# Side-chain replacements in a minibinder for a BppU domain protein

The target is a BppU N-terminal domain-containing protein from a marine sediment metagenome.

Target sequence: MSELNENAITRVATVTGIDAKVVAVTSLYTVPTSKTFIPDHIVIRVTSFTSGGKGVEAIASFGGNSATYDDFLNTVTYTIAASGVFTTDRVTDGTFVVVQAAGDVFSISIETGSNATTETWAVEVYGYLI

Starting binder sequence: YRTFAEEIKDLPKEEIARVAKEKLRELLALVDEIEEESDEYGGIRNVRIDSPDIKDFFGGLDLIFDLDNDNILHVYILLGKLALPVAIDLDEIR

Structure prediction before any mutation:
């Protein structure tokens, strides 16, 4: 039923072991050839966390590599205070979403690292393949 | 009547979303049936809405309709390299 359900929302990727303390770009999902991808939301699951007197939150962007990783969510602060929690993020209702082209790599860019002692994320990506 | 393209001509982007949402609320209030096209996935299911008035207003644009368990209809209006998401609370329009 995959062809009849291609307009249904799909979890297209789960990437574990993302270190929220480290400024880096991590690939999440490569859009298949012959498809385009409409990102709907991401889920950040905090898989380990030790505060250590944290005063700096991670700041991250999400988007395609051809748009410097920020054409979905740009420069968002993620306030994390525990492990085993999650947060969901998406564009505001009525905000245009950039359709990701075939072969583009939808990624997370950690732009400011958290200064927690430990902060590791698993990131899930949801959207529509069309 | 006027199509979506005619309505949004020369509008700023945030007004485009408002026009789409207001018109969808109006036209969806006239829809008798919403047919599920997929099994539920994560509390969301793709639905079919067969409305001549919606087809006429949106002028052949592709729309994706997903219904969640809170009776919120999530509509993506496909505009080439952009998609416009609007959310319609079906309980508020009936």
């Amino acid at each position: 039923m995959s062809e009849l359900n291609e307009n249904a929302i799909t979890r297209v990727a789960t990437v574990t072991g993302i270190d929220a303390k480290v400024v880096a770009v991590t690939s999440l999902y490569t859009v298949p050839t012959s498809k385009t991808f409409i990102p709907d939301h991401i889920v950040i699951r905090v898989t380990s966390f030790t505060s250590g007197g944290k005063g700096v939150e991670a700041i991250a962007s999400f988007g395609g590599n051809s748009a410097t990783y920020d054409d979905f969510l740009n420069t968002v602060t993620y306030t994390i205070a525990a492990s085993g929690v999650f947060t969901t993020d998406r564009v505001t209702d009525g905000t245009f979403v950039v359709v990701q082209a075939a072969g583009d790599v939808f990624s997370i860019s950690i732009e400011t690292g958290s200064n927690a002692t430990t902060e590791t994320w698993a990131v899930e990506v949801y959207g529509y393949l069309i | 009547y006027r199509t979506f393209a005619e309505e949004i001509k020369d509008l700023p982007k945030e007004e485009i979303a408002r026009v789409a949402k207001e018109k969808l609320r109006e036209l969806l209030a006239l829809v008798d049936e919403i047919e599920e096209e997929s099994d539920e996935y994560g509390g969301i299911r793709n639905v079919r809405i067969d409305s001549p008035d919606i087809k006429d207003f949106f002028g052949g644009l592709d729309l994706i309709f997903d219904l969640d368990n809170d009776n919120i209809l999530h509509v993506y209006i496909l505009l080439g390299k952009l998609a416009l998401p609007v959310a319609i609370d079906l309980d508020e329009i009936r």

All structures and effects on binding described here are computed predictions, not laboratory measurements.

1. Grafting Lys13 to Glu, Lys21 to Glu and Ile64 to Leu onto the starting binder, our first reference, loosens its predicted grip. Glu13 still meets target Phe96, and Leu64 still meets target Tyr128. The charge reversal at binder position 21 removes a salt bridge to target Asp93, which is the likeliest cost.

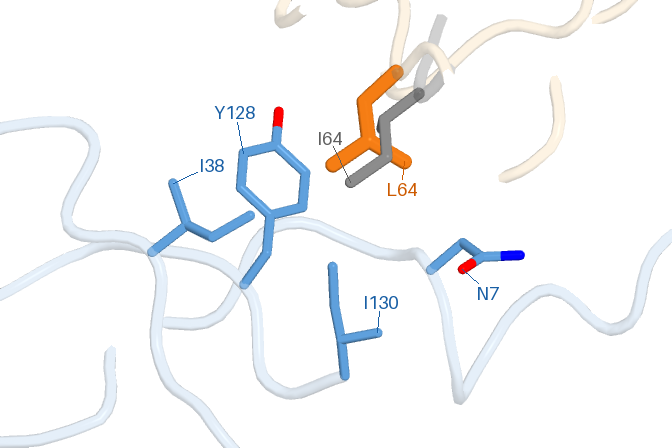
Ile64 to Leu near target Ile38, Tyr128 and Ile130, with the old side chain gray, the new one orange and target residues blue. Each close-up shows one of several predicted models, with close polar atoms joined by dashes; only those that persist from model to model count as bonds in the text.

2. Given Glu37 to Asp and Ala83 to Arg, the model expects greatly diminished binding. It cannot place this variant reliably, so there are no new contacts to read. In the reference, loop residue Glu37 only grazes target Asn5, while Ala83, in the fourth strand, sits against target Ile38 and pairs backbones with target Val97. A long, charged arginine may not fit that nonpolar spot.

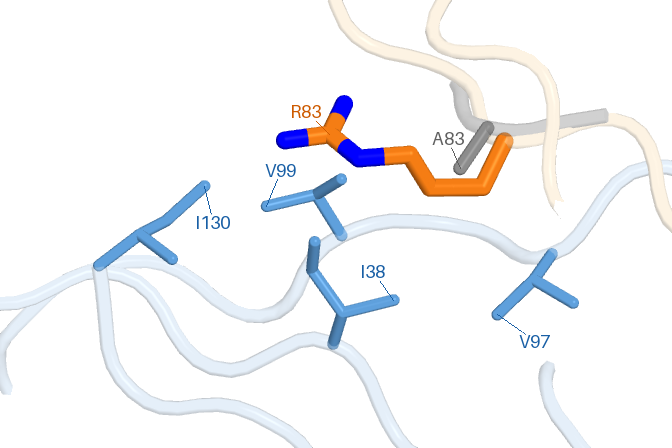
Ala83 to Arg beside target Ile38, Val97, Val99 and Ile130.

3. Predicted binding, given Leu79 to Tyr and Ala87 to Asp, drops. The third strand loses the contact Leu79 made with target Phe96. Asp87 keeps the backbone hydrogen bond to target Asp93 and gains a salt bridge to target Arg90, but its carboxylate lies close to that same aspartate, so repulsion may offset the gain.

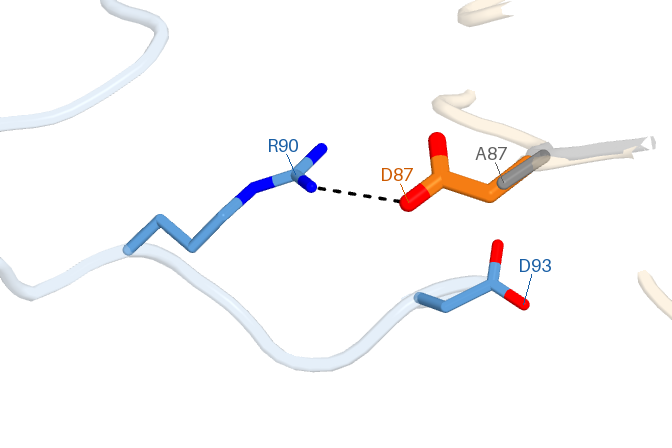
Ala87 to Asp with target Arg90 and Asp93.

4. Following Leu78 to Phe, Leu82 to Lys and Pro85 to Ser, modelled binding is reduced. Phe78 engages target Ile38 and Ile130 more fully, and Ser85 adds a backbone hydrogen bond to target Thr95. However, Ser85 gives up proline's packing against target Thr95 and Val97, Lys82 lets go of target Val98, and binder Ile16 leaves target Phe96. The combined loss of packing may outweigh the additions.

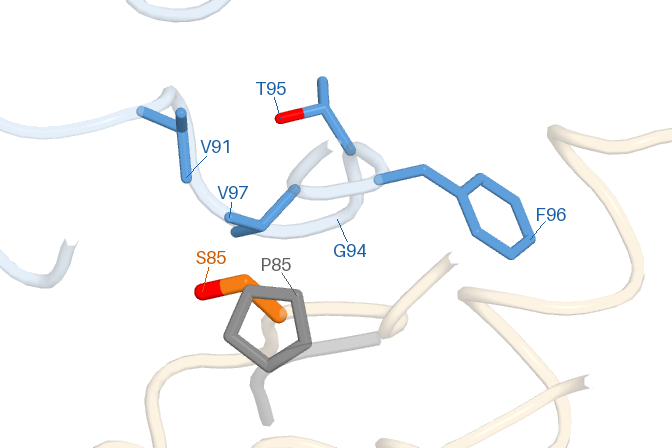
Pro85 to Ser along target Gly94, Thr95, Phe96 and Val97.

5. Introducing Ala17 to Ser and Ser38 to Ile weakens the predicted grip. In the second helix, Ser17 trades packing against target Gly94 for a hydrogen bond to target Asp93, while the new loop isoleucine finds no lasting partner. Binder Lys13 moves off target Phe96, and binder Tyr41 off target Ile9 and Thr10, suggesting a less snug fit.

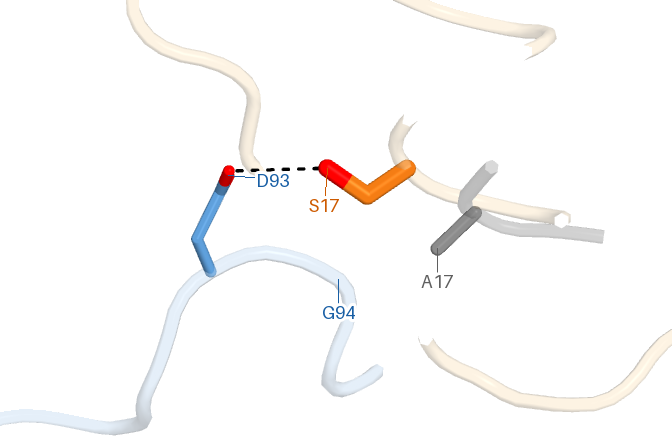
Ala17 to Ser next to target Asp93 and Gly94.

6. With Glu37 to Asn and Tyr41 to Thr, the model expects much poorer binding. The binder changes its pose: Asn37 now meets target Phe96, and Thr41 merely brushes target Asp104. Tyr41 had lain against target Ile9 and Thr10 and hydrogen bonded to the backbone of target Arg11, so removing its ring plausibly unmoors this loop.

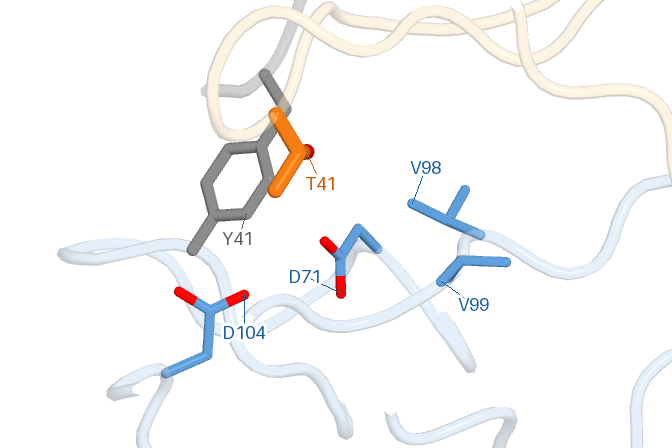
Tyr41 to Thr near target Val98, Val99 and Asp104, with the reference superimposed on the variant's pose.

7. Computed binding, given Leu79 to Glu, Gly80 to Thr and Leu84 to Gly, falls sharply. No dependable pose emerges. Both leucines had touched target Phe96, with Leu84 also reaching target Gly94, whereas Gly80 only skimmed target Val99. Stripping nonpolar cover from the phenylalanine could be responsible, as could straining the turn into the fourth strand.

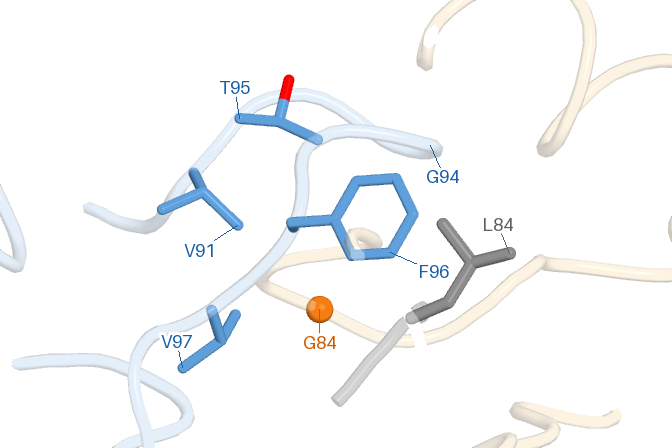
Leu84 to Gly by target Gly94, Thr95 and Phe96, with the variant overlaid on the reference's pose.

8. After Ile16 to Tyr and Leu82 to Tyr, predicted binding is essentially unaltered, and the reference stays. Both rings keep contact with target Phe96, and Tyr82 also retains target Val98, though binder Ala17 loses target Gly94. There appears to be room for aromatic side chains here, without a clear reward.

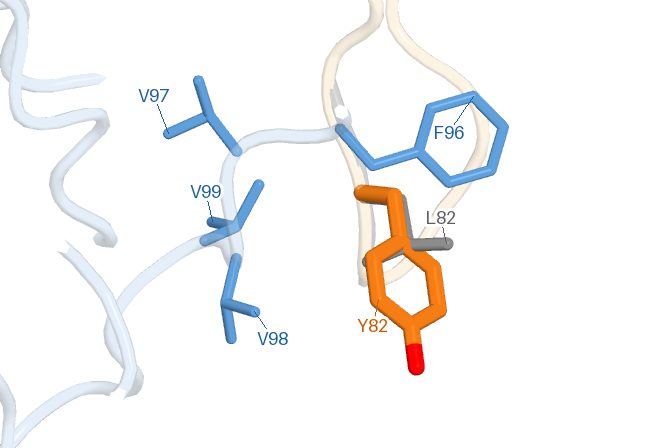
Leu82 to Tyr alongside target Phe96, Val97 and Val98.

9. Grafting Ile44 to Val and Pro85 to Val onto the reference improves its predicted grip, and this variant becomes the reference. Val44 preserves the loop's contact with target Ile9. Unlike proline, Val85 has a backbone NH to donate, and it hydrogen bonds to target Thr95 as well as Gly94. Serine did that too, but valine favors strands and still leans on target Val97, which may explain the difference.

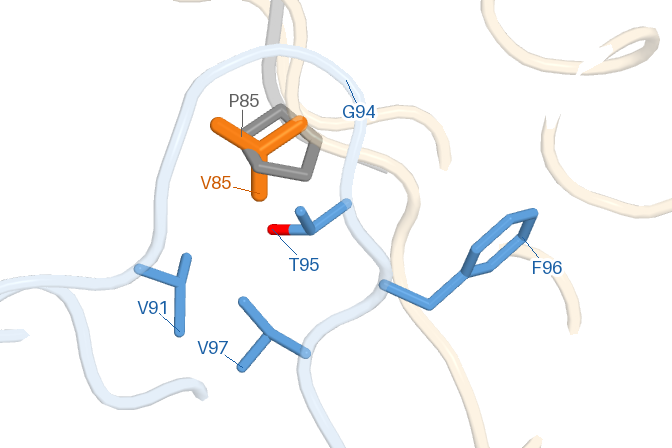
Pro85 to Val along target Val91, Gly94, Thr95 and Val97.

10. Given Ile16 to Leu and Leu84 to Ile, the model expects far weaker binding. Both residues still touch target Phe96, and only Ile84's contact with target Gly94 disappears. So small a difference does not explain the size of the drop, although branching close to the backbone might be awkward at binder position 84.

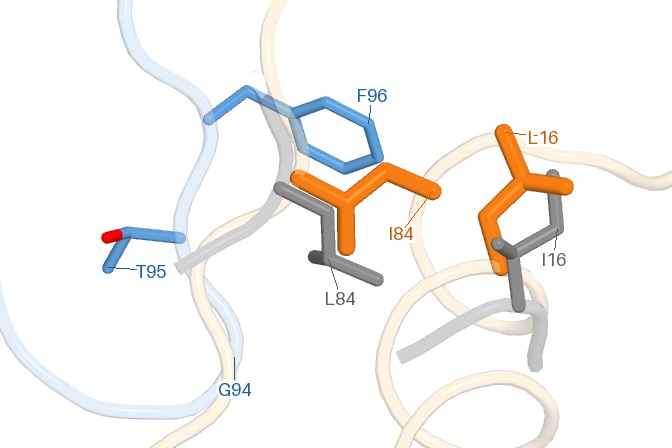
Leu84 to Ile and Ile16 to Leu around target Gly94, Thr95 and Phe96.

11. Predicted binding, given Ala5 to Lys, Ala17 to Pro and Leu82 to Glu, rises, and the reference takes on all three. Binder position 5, in the first helix, stays clear of the target. Pro17 keeps target Gly94 and also reaches target Phe96, a plausible source of the gain. Glu82 holds that phenylalanine but releases target Val98, so the latter contact seems dispensable.

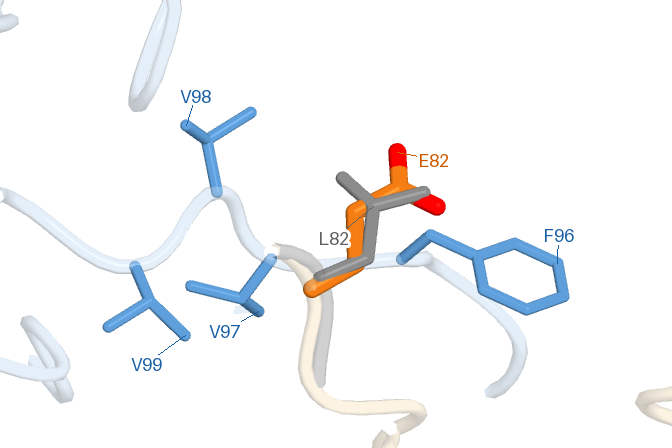
Leu82 to Glu beside target Phe96, Val97 and Val98.

12. Following Val44 to Ala and Ala83 to Tyr, modelled binding is reduced. Ala44 hardly reaches target Ile9 and Arg90, which valine contacted. Tyr83 spreads beyond target Ile38 to Pro39, Val97 and Val99 and hydrogen bonds to the Pro39 backbone, but binder Val85 comes away from target Val97. The ring may crowd the strand pairing, or the shortened loop residue may be the problem.

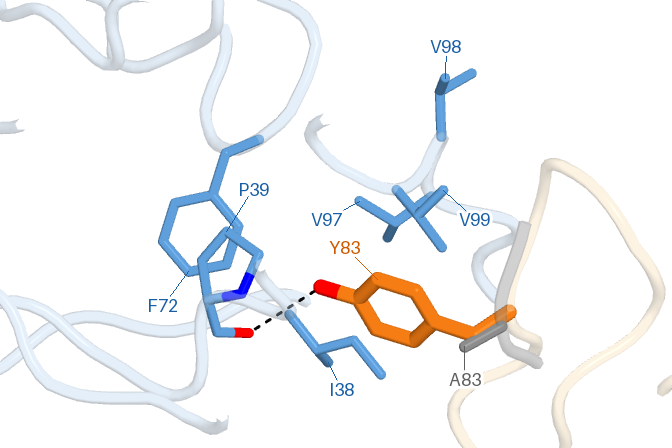
Ala83 to Tyr among target Ile38, Pro39, Val97 and Val99.

13. Adding Glu37 to Leu and Ala87 to Ser loosens the predicted grip. Ser87 meets target Asp93 just as alanine did, but Leu37 drops the contact glutamate now makes with target Leu4. Nearby, binder Tyr41 loses target Tyr126, and binder Asn46 its hydrogen bond to the backbone of target Ile9. Glu37 may help position this whole stretch.

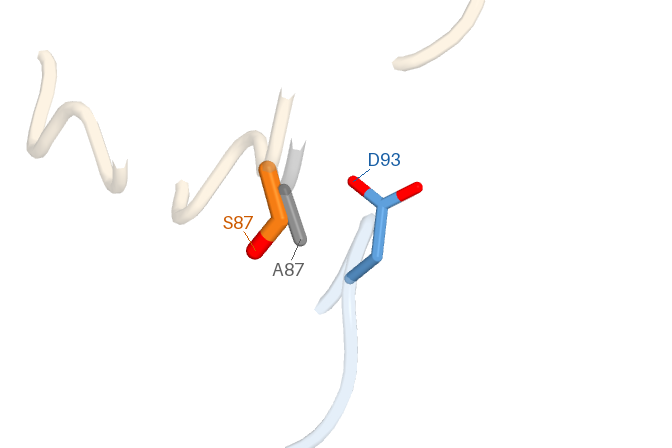
Ala87 to Ser next to target Asp93.

14. With Ile16 to Tyr, Lys81 to Tyr and Val85 to Ser, the model expects about the same binding, so none is kept. Tyr16 stays against target Phe96, and Tyr81 and Ser85 preserve the backbone bonds to target Val99, Gly94 and Thr95. Serine forfeits packing with target Val91 and Val97, which suggests that backbone pairing matters more at binder position 85, unless the tyrosines compensate.

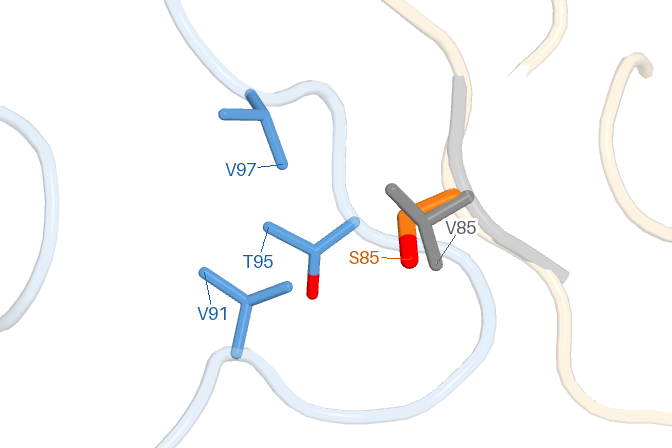
Val85 to Ser near target Val91, Thr95 and Val97.

15. Computed binding, given Ile16 to Trp and Tyr76 to Phe, stays roughly level, and the reference stands. Trp16 maintains contact with target Phe96. In the third strand, Phe76 loses the hydrogen bond to target Asp40 and the contact with target Val91, yet still rests against target Ile38, Asp40 and Tyr128. The ring seems to matter more than its hydroxyl.

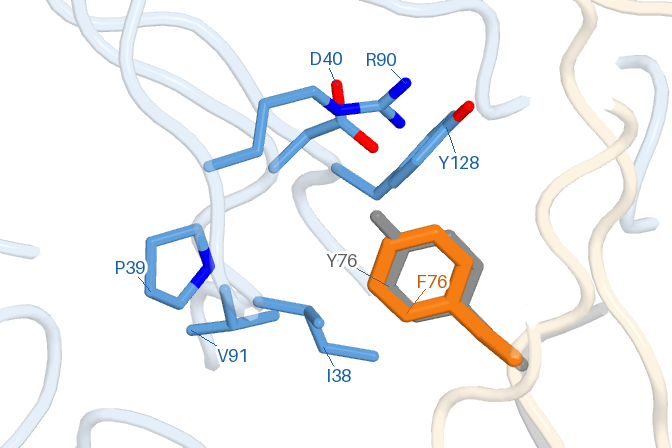
Tyr76 to Phe among target Ile38, Asp40, Val91 and Tyr128.

16. After Tyr41 to Phe and Leu84 to Ala, predicted binding is little changed, and neither is retained. Phe41 keeps target Ile9 and Tyr126 while releasing Thr10 and Arg11, so a plain ring may suffice. Ala84 touches target Phe96 but not Gly94. Ile84 lost that same glycine contact, so its absence is unlikely to explain the earlier large drop.

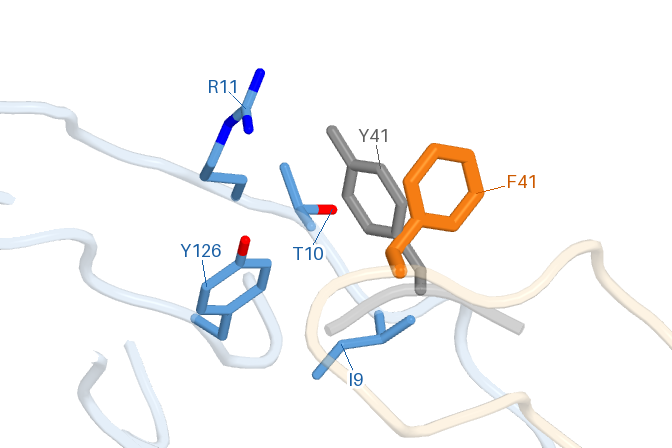
Tyr41 to Phe with target Ile9, Thr10, Arg11 and Tyr126.

17. Grafting Tyr76 to Glu and Glu82 to Val onto the reference weakens its predicted hold. Val82 still meets target Phe96. Glu76 retains target Tyr128 but loses target Ile38 and Val91, and sets a negative charge beside target Asp40, where tyrosine offered a hydrogen bond. Since phenylalanine was tolerated, repulsion and lost ring packing are the likely causes.

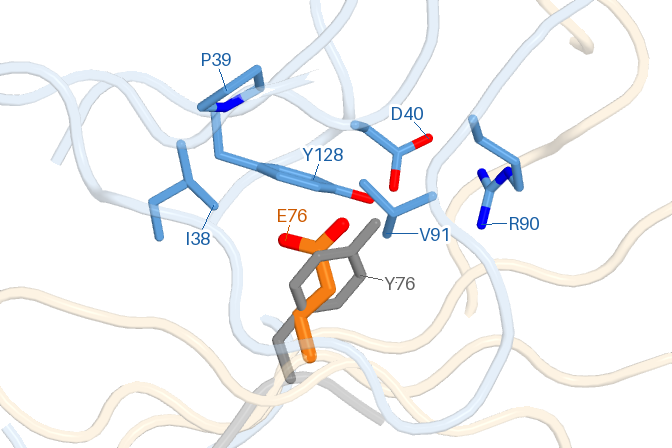
Tyr76 to Glu near target Ile38, Asp40 and Tyr128.

18. Given Ile64 to Trp and Asp66 to Val, the model expects improved binding, and this variant becomes the reference. In the second strand, Trp64 extends from target Tyr128 to Asn5, Ile38 and Ile130. Val66 gives up a salt bridge to target Arg90 and a hydrogen bond to target Tyr128, but contacts target Ile9 and removes a negative charge near target Asp40. Binder Arg48 also gains a salt bridge to target Glu6. Broader packing and relieved repulsion could both contribute.

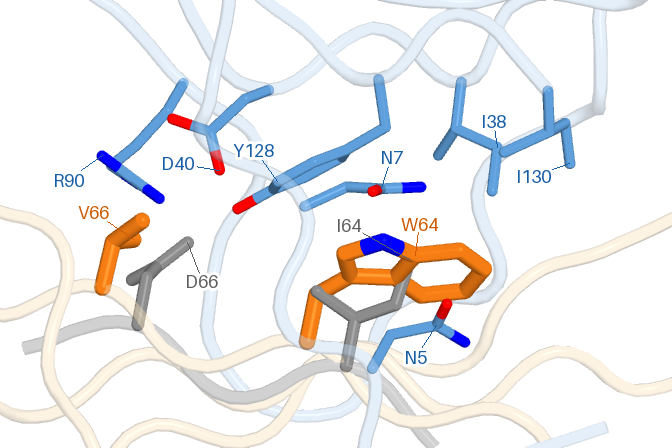
Ile64 to Trp and Asp66 to Val with target Asn5, Ile38, Asp40, Arg90, Tyr128 and Ile130.

19. Predicted binding, given Asn46 to Leu, Gly60 to Arg and Leu63 to Ile, holds about steady, so the reference stays. Leu46 and Ile63 keep touching target Ala8 and Leu4, respectively, but the hydrogen bonds to the backbones of target Ile9 and Asn5 disappear. Arg60, in a loop, newly reaches target Met1. Either those bonds contribute little or the changes offset one another.

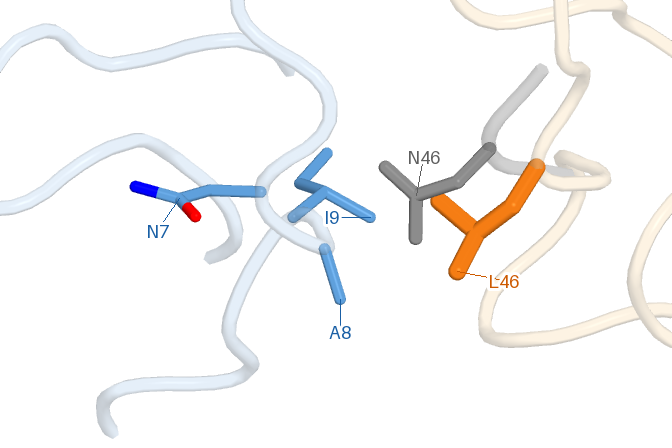
Asn46 to Leu beside target Asn7, Ala8 and Ile9.

The best design is variant 18, with a confidently modelled interface and far better predicted binding than the start. It carries Ala5 to Lys, Ala17 to Pro, Ile44 to Val, Ile64 to Trp, Asp66 to Val, Leu82 to Glu and Pro85 to Val.

Final binder sequence: YRTFKEEIKDLPKEEIPRVAKEKLRELLALVDEIEEESDEYGGVRNVRIDSPDIKDFFGGLDLWFVLDNDNILHVYILLGKEALVVAIDLDEIR

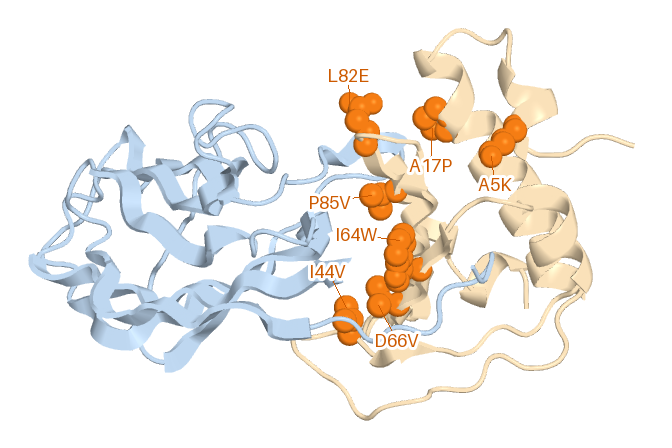
The final complex, with the target pale blue, the binder pale orange and side chains that differ from the start as orange spheres.

Because replacements always came in groups, preferences at single positions remain inferences. The predictions favor a binder whose residues 81 to 87 pair backbones with the target from Asp93 to Val99, with a small alanine at binder position 83 and a backbone NH at 85, as valine provides. Target Phe96 is best surrounded by nonpolar contact from binder Ile16, Pro17 and Leu84. Binder positions 16 and 82 accept varied side chains, and 84 tolerates alanine, whereas variants with glycine or isoleucine there fare very poorly.

The target surface around Ile38, Tyr128 and Ile130 appears to suit aromatic rings: tryptophan at binder position 64 and tyrosine or phenylalanine at 76. Around target Ile9, the predictions favor another ring at binder position 41 and valines at 44 and 66. They also favor keeping binder Lys21 opposite target Asp93, along with binder Glu37, Leu79 and Ala87. The things to avoid are acidic side chains beside target Asp40 or Asp93, bulk at binder position 83, and loss of the rings at 41 and 76.